# Side-chain replacements in a nanobody against a bacterial sporulation protein

Target, a bacterial sporulation protein or one domain of it: MNNCFTQTVSEICGLEATTLITGYKYSVYNGHAVVVEGHKGIAVYNDCNVCFSLKKGKLAVKGSSLSVRCLEKDFAVIVGNIASVAVDNG

Starting nanobody (VHH): QVQLVETGGGLVQPGGSLRLSCAASGFISSILLIGWARQVPGKGLEWVSYIYRSGSTYYQDSVKGRFTISRDNAKSTVYLQMNSLKPEDTAVYYCATILLDYRYGTYRPSWGQGTQVTVSS

Modelled complex:
């Protein structure tokens, strides 16, 4: 089932645990890495912009010297100098 | 290390169809995904469709239901069947990969020469 973090956030936010698991999530580490879970594919990839399609909208990781350390159909790790992460709800 | 050769572009009327082909050679074991990106005049380069090594596929929303990506059994050739073409599909289409750069442990894009697709009456 879901980990403790997912269950706790569900209860606070009124979300079902499966929504948090099946949606998307991003985590930013130390201004130098972004982990993206639940994306629907990479849409743009250059040195300053790595953009992913989501179920609704897009997630853009912007910065400099960006590269992709890991890329799977629904998981990615972007490294570099992270300036912003933004979600556009389509 | 990976060479990509695309064919199949051309001029077509709105509503028409084209099939793009891409042959990959070289260190193809480093390829994570292969497919197509396009450069629309006045816009940046955007990924249109691709297939992962696993067989999972991606389609840009604007082409879903109109474009179909496939690969042959040899896994060295990838096709993009483009149906119901619109003027806004006019672009240079590049066969494109994301491949593992073993020196840095990162995935980076690699591109072919590009083939022009023009949709116009």
């Amino acid at each position: 089932m879901n980990n403790c973090f997912t269950q706790t956030v569900s209860e606070i936010c009124g979300l079902e645990a499966t929504t948090l698991i099946t949606g998307y999530k991003y985590s930013v580490y130390n201004g130098h890495a972004v982990v993206v879970e639940g994306h629907k594919g990479i849409a743009v990839y250059n040195d300053c912009n790595v953009c992913f399609s989501l179920k609704k909208g897009k997630l853009a990781v912007k910065g400099s010297s960006l590269s992709v350390r890991c890329l799977e159909k629904d998981f990615a790790v972007i490294v570099g100098n992270i300036a912003s992460v933004a979600v556009d709800n389509g | 290390q990976v060479q990509l050769v695309e064919t199949g572009g051309g001029l077509v009327q709105p509503g028409g169809s084209l099939r793009l082909s891409c042959a990959a050679s070289g260190f193809i074991s480093s390829i994570l995904l292969i497919g197509w990106a396009r450069q629309v005049p006045g816009k940046g380069l955007e990924w249109v469709s691709y297939i992962y090594r696993s067989g999972s596929t991606y389609y840009q929303d604007s082409v879903k239901g109109r474009f179909t990506i496939s690969r042959d059994n040899a896994k060295s050739t990838v096709y993009l069947q483009m149906n119901s073409l619109k003027p806004e599909d006019t672009a240079v289409y590049y066969c494109a990969t994301i491949l593992l750069d073993y020196r840095y442990g990162t995935y980076r894009p690699s591109w072919g020469q590009g083939t022009q697709v023009t949709v116009s009456s």

The site comprised target strand residues A43–Y45, S53 and S67–E72, with loop residues K40–I42 and K73. The nanobody's CDR2 and framework residue W47 met the stretch from K40 to A43, CDR3 lay along S67–C70 and reached Y45, and L32 of CDR1 rested on L71. Numbering is sequential along each chain and follows no antibody scheme.

Every structure and binding effect described here was computed, not measured. Each mutant was built from, and compared with, the best design so far, called the incumbent.

## 1. P109F

P109, in the binder's CDR3, rested against target Y45 and was replaced with phenylalanine. The mutant was a far poorer predicted binder. No reliable pose emerged, but proline's compact ring may have fitted Y45 and restrained the loop in a way that phenylalanine could not.

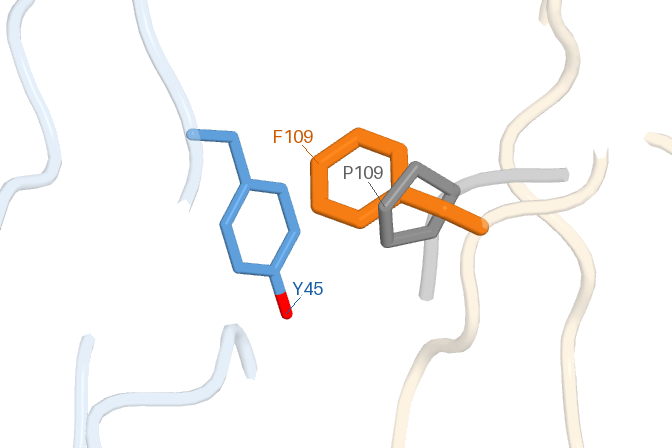
P109F laid onto the incumbent's pose beside target Y45, with the old side chain gray, the new one orange and target residues blue. In every panel, a dashed line is a polar contact in that particular model; the text counts only contacts that most of the models share.

## 2. Y102P

Proline replaced Y102, a CDR3 residue with no persistent target contact. Predicted affinity was essentially unchanged, and the incumbent stayed. P102 also remained clear of the target, which probably explained the tolerance.

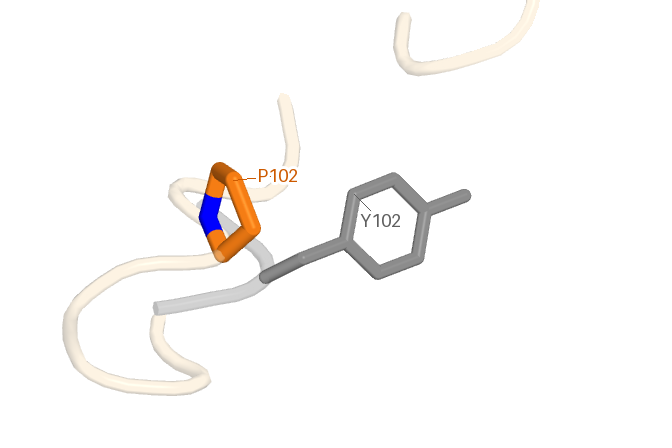
Y102P, with no target residue near enough to draw.

## 3. Y52T and G105Y

In the binder, Y52 of CDR2 lay against target K73, and G105 of CDR3 hydrogen-bonded through its backbone to R69. Together, the replacements were predicted to destabilize the complex greatly. The pose became uncertain. Losing a ring at 52 or adding bulk at 105 could have been responsible; the pair did not distinguish them.

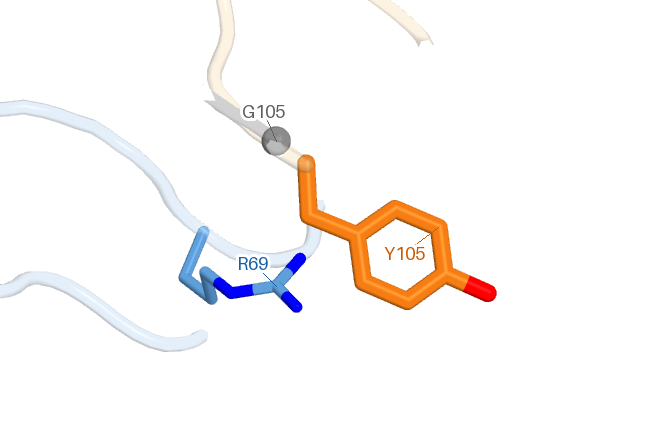
G105Y laid onto the incumbent's pose near target R69.

## 4. Y107I

Y107 of CDR3 made backbone hydrogen bonds to target Y45 and V68 and contacted V68, R69 and C70. With isoleucine there, predicted affinity was much lower. No dependable pose was found. Isoleucine has the same backbone bonding groups, so the loss probably arose from exchanging a broad, flat ring for a short, branched chain.

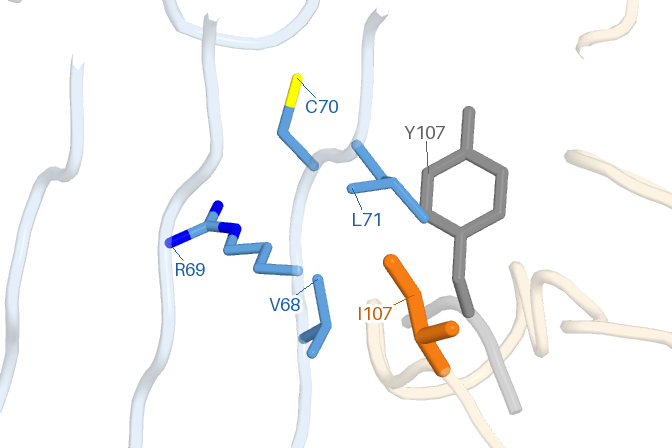
Y107I with target V68, R69, C70 and L71.

## 5. Y52E

Glutamate replaced the binder tyrosine that leaned on target K73. The result was a much poorer predicted binder, lacking a trustworthy pose. Although glutamate could in principle pair with lysine, it removed the aromatic surface and may have brought negative charge close to target E72.

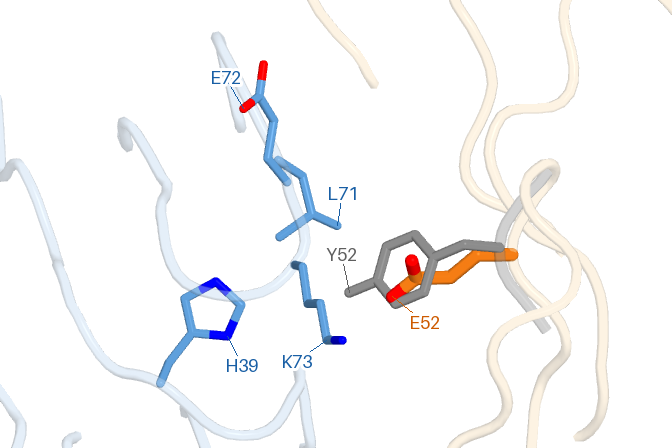
Y52E with target H39, L71, E72 and K73.

## 6. Y58Q and G105E

Y58 of CDR2 covered target K40 and G41 and hydrogen-bonded to S53, while the binder's G105 bonded to R69. Predicted affinity was lower with the two replacements. The binder could not be placed with confidence, and neither replacement could be blamed individually.

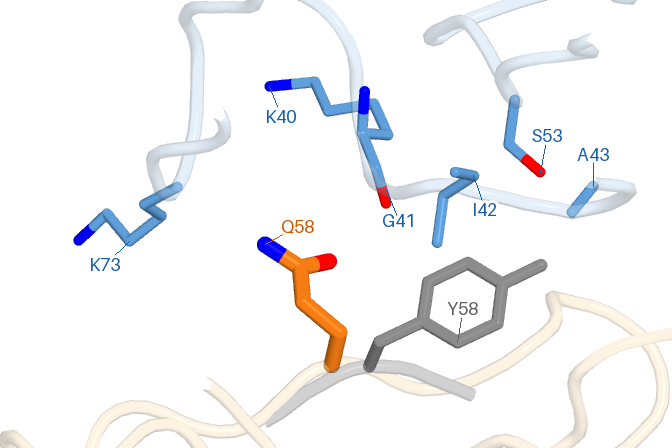
Y58Q with target K40, G41, I42, A43, S53 and K73.

## 7. Y58L

Leucine took the place of Y58, removing the binder's ring from target K40 and G41 and its hydroxyl from S53. This was predicted to destabilize the complex severely. The pose was unresolved, suggesting that hydrophobicity alone did not satisfy this patch.

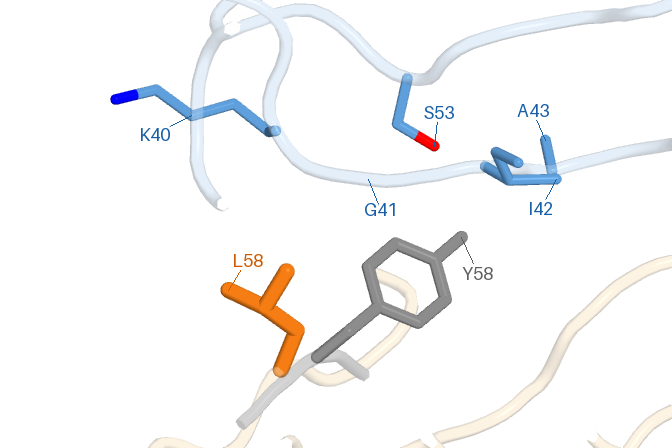
Y58L with target K40, G41, I42, A43 and S53.

## 8. Y50I

Y50 of CDR2 pressed against target I42 and hydrogen-bonded to its backbone. The isoleucine mutant was a far poorer predicted binder. It gave no credible pose, and either the missing ring or the missing hydroxyl could have accounted for the loss.

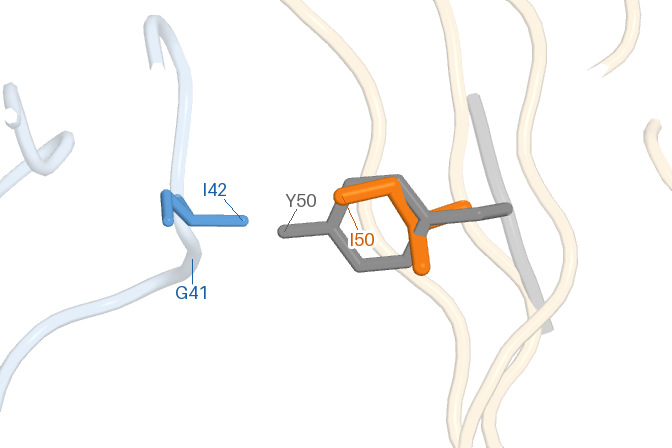
Y50I laid onto the incumbent's pose near target G41 and I42.

## 9. Y50F

Phenylalanine kept the binder ring that met target I42 and removed only the hydroxyl. Predicted affinity was far lower, again without a reliable pose. So small a chemical change pointed to the hydrogen bond as a key interaction: a buried backbone group is costly to leave without a partner.

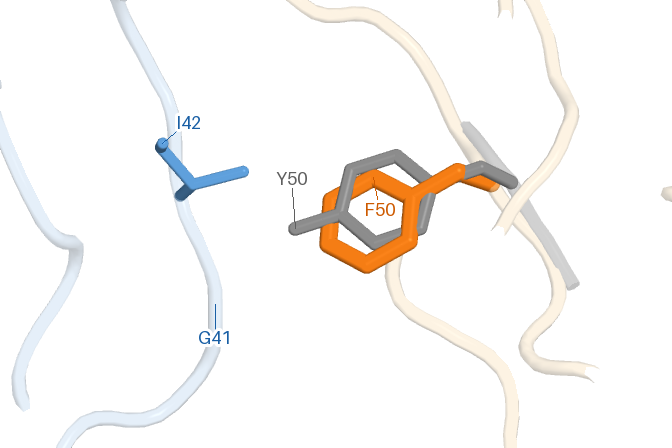
Y50F laid onto the incumbent's pose near target G41 and I42.

## 10. Y58I

The binder's Y58, partner of target K40, G41 and S53, became isoleucine. The complex was predicted to be strongly destabilized, and its geometry was uncertain. Like leucine, isoleucine offered neither a flat face nor a hydroxyl, the likely reason both fared alike.

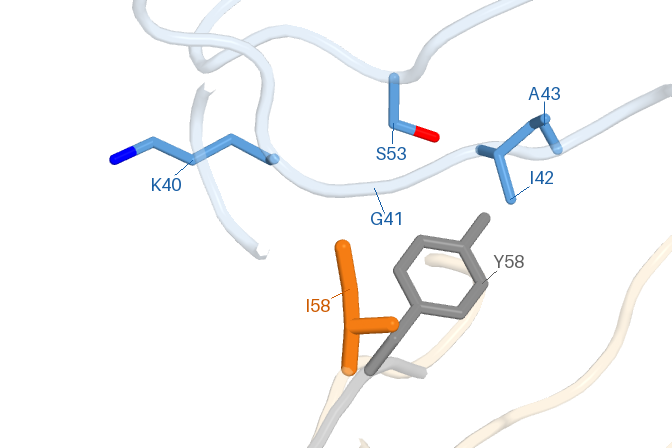
Y58I laid onto the incumbent's pose near target K40, G41, I42, A43 and S53.

## 11. I28T

I28 of CDR1, which had no lasting contact with the target, became threonine, a similarly branched but polar residue. The mutant was a better predicted binder and became the incumbent. T28 did not engage the target either, so contacts did not explain the gain.

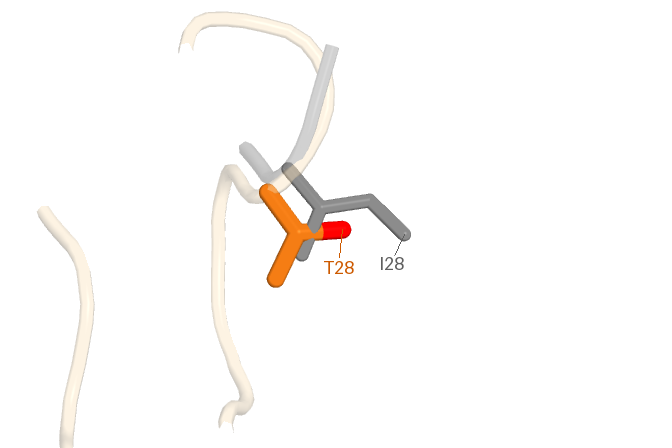
I28T, with no target residue near enough to draw.

## 12. Y52D

In the new incumbent, the binder's Y52 touched target E72 as well as K73. Replacing it with aspartate lowered predicted affinity. D52 held no consistent target contact. As with glutamate, an acidic group apparently could not stand in for the ring.

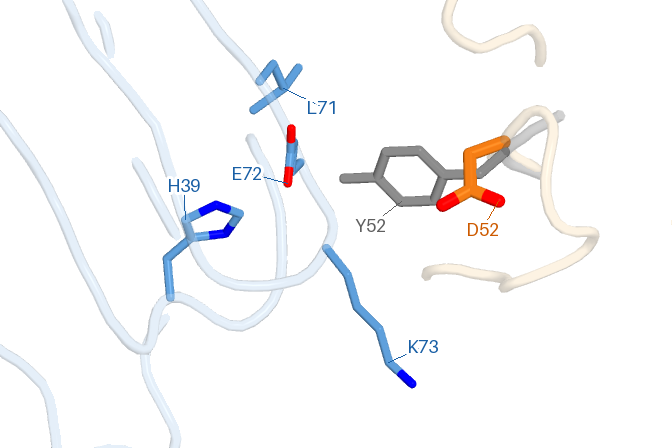
Y52D with target H39, L71, E72 and K73.

## 13. Y52W

Tryptophan replaced the same binder tyrosine, which lay against target E72 and K73. The replacement was predicted to stabilize the complex and was carried forward with I28T. W52 retained both contacts and added L71, although the binder's G105 lost its hydrogen bond to R69. The larger ring probably covered more nonpolar surface, including the hydrocarbon portions of the two charged side chains.

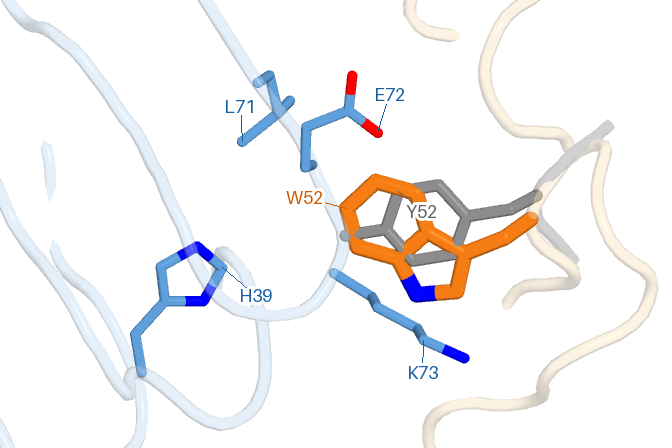
Y52W with target H39, L71, E72 and K73.

## 14. Y102P and T106V

In CDR3, Y102 had no regular target partner, whereas T106 touched target S67, V68 and R69. The double mutant was about as good a predicted binder as the incumbent, which was retained. P102 stayed off the target, V106 kept only S67, and the G105 bond to R69 returned. The threonine hydroxyl seemed dispensable, though small losses and gains may have cancelled.

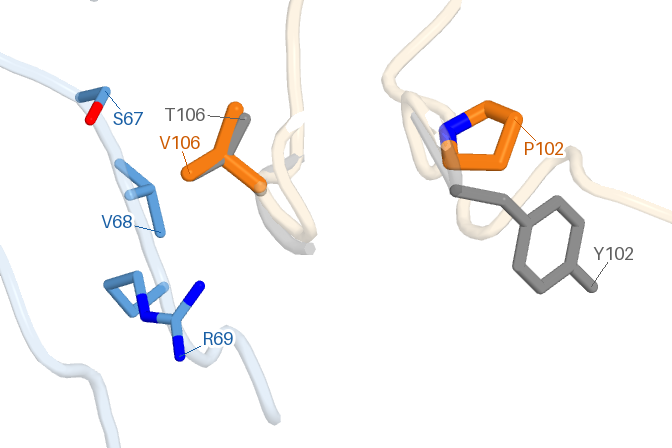
T106V and Y102P with target S67, V68 and R69.

## 15. Y58K

The binder's Y58, now resting on target G41 and bonded to S53, was replaced with lysine. Predicted affinity fell sharply, and no convincing pose remained. Lysine can donate hydrogen bonds, but it lacks tyrosine's rigid ring, and its charge may have been unwelcome near target K40.

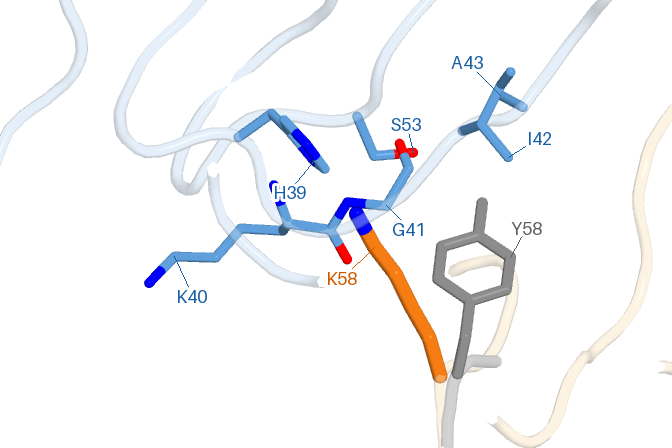
Y58K laid onto the incumbent's pose near target H39, K40, G41, I42, A43 and S53.

## 16. Y50M

Methionine replaced Y50, the binder residue that touched target I42 and bonded to its backbone. This mutant was a much poorer predicted binder, with an undetermined pose. Methionine, isoleucine and phenylalanine all lacked the hydroxyl, the simplest explanation for their shared outcome.

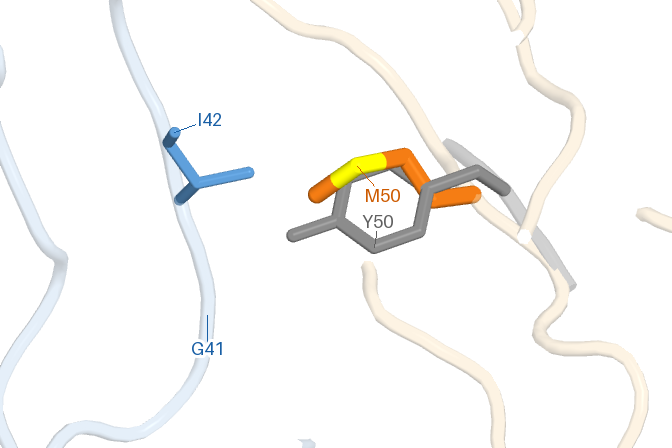
Y50M laid onto the incumbent's pose near target G41 and I42.

## 17. L99Q and L100Y

Two adjacent CDR3 leucines, neither in sustained contact with the target, became glutamine and tyrosine. Predicted affinity was higher, and both replacements were kept. Neither new residue engaged the target, but the binder's G105 regained its bond to R69. The pair may have adjusted the loop's shape, although that bond had returned in mutant 14 without benefit. The contacts therefore left the gain unexplained, and neither replacement could be credited alone.

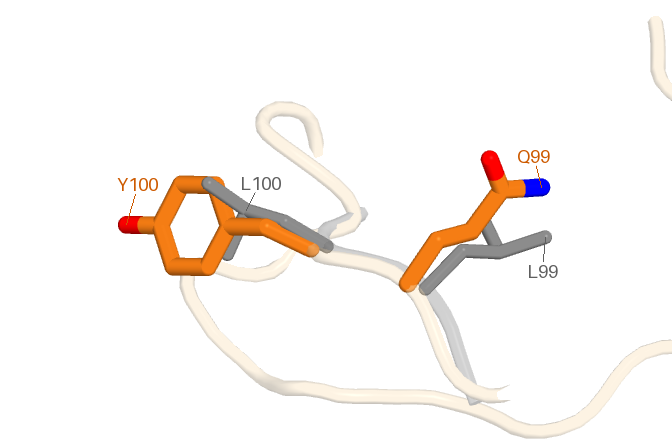
L99Q and L100Y, with no target residue near enough to draw.

## The resulting design

The best design overall carried I28T, Y52W, L99Q and L100Y: QVQLVETGGGLVQPGGSLRLSCAASGFTSSILLIGWARQVPGKGLEWVSYIWRSGSTYYQDSVKGRFTISRDNAKSTVYLQMNSLKPEDTAVYYCATIQYDYRYGTYRPSWGQGTQVTVSS

It was a far better predicted binder than the starting nanobody, and its interface was modelled with confidence. It preserved most of the original contacts and also showed a hydrogen bond from the binder's S56 to target K73.

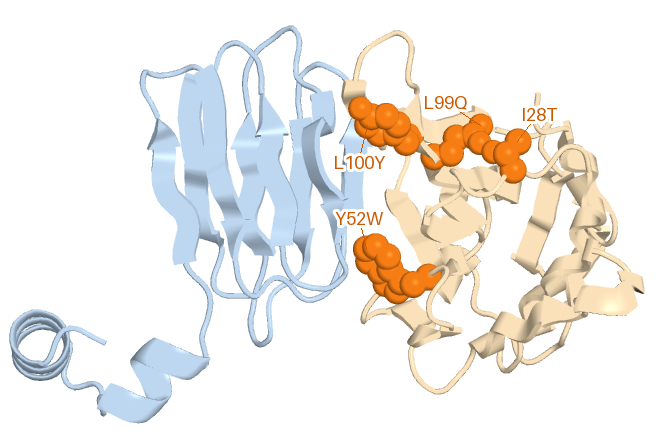
The final complex, with the target pale blue, the binder pale orange and side chains that differ from the start as orange spheres.

## What the predictions favored at this target

Aromatic residues carried much of the interface. The predictions favored tyrosine at binder position 50, with its hydroxyl reaching the target's I42 backbone, and tyrosine at 58, lying over K40 and G41 while bonding to S53. At 52 they favored a large ring, with tryptophan spanning L71–K73. In CDR3 they favored keeping Y107 along V68–L71 and P109 against Y45. The binder's W47, on target A43, and L32 and I98, on L71, also contributed contacts but were not varied.

Binder positions 102 and 106 appeared tolerant, and the gains involving 28, 99 and 100 showed that residues outside the contact surface could matter. The predictions argued against removing the hydroxyl at 50, placing acids at 52, using aliphatic residues or lysine at 58, and introducing isoleucine at 107 or phenylalanine at 109. Keeping glycine at 105 was the cautious choice, since its replacements were tried only in pairs.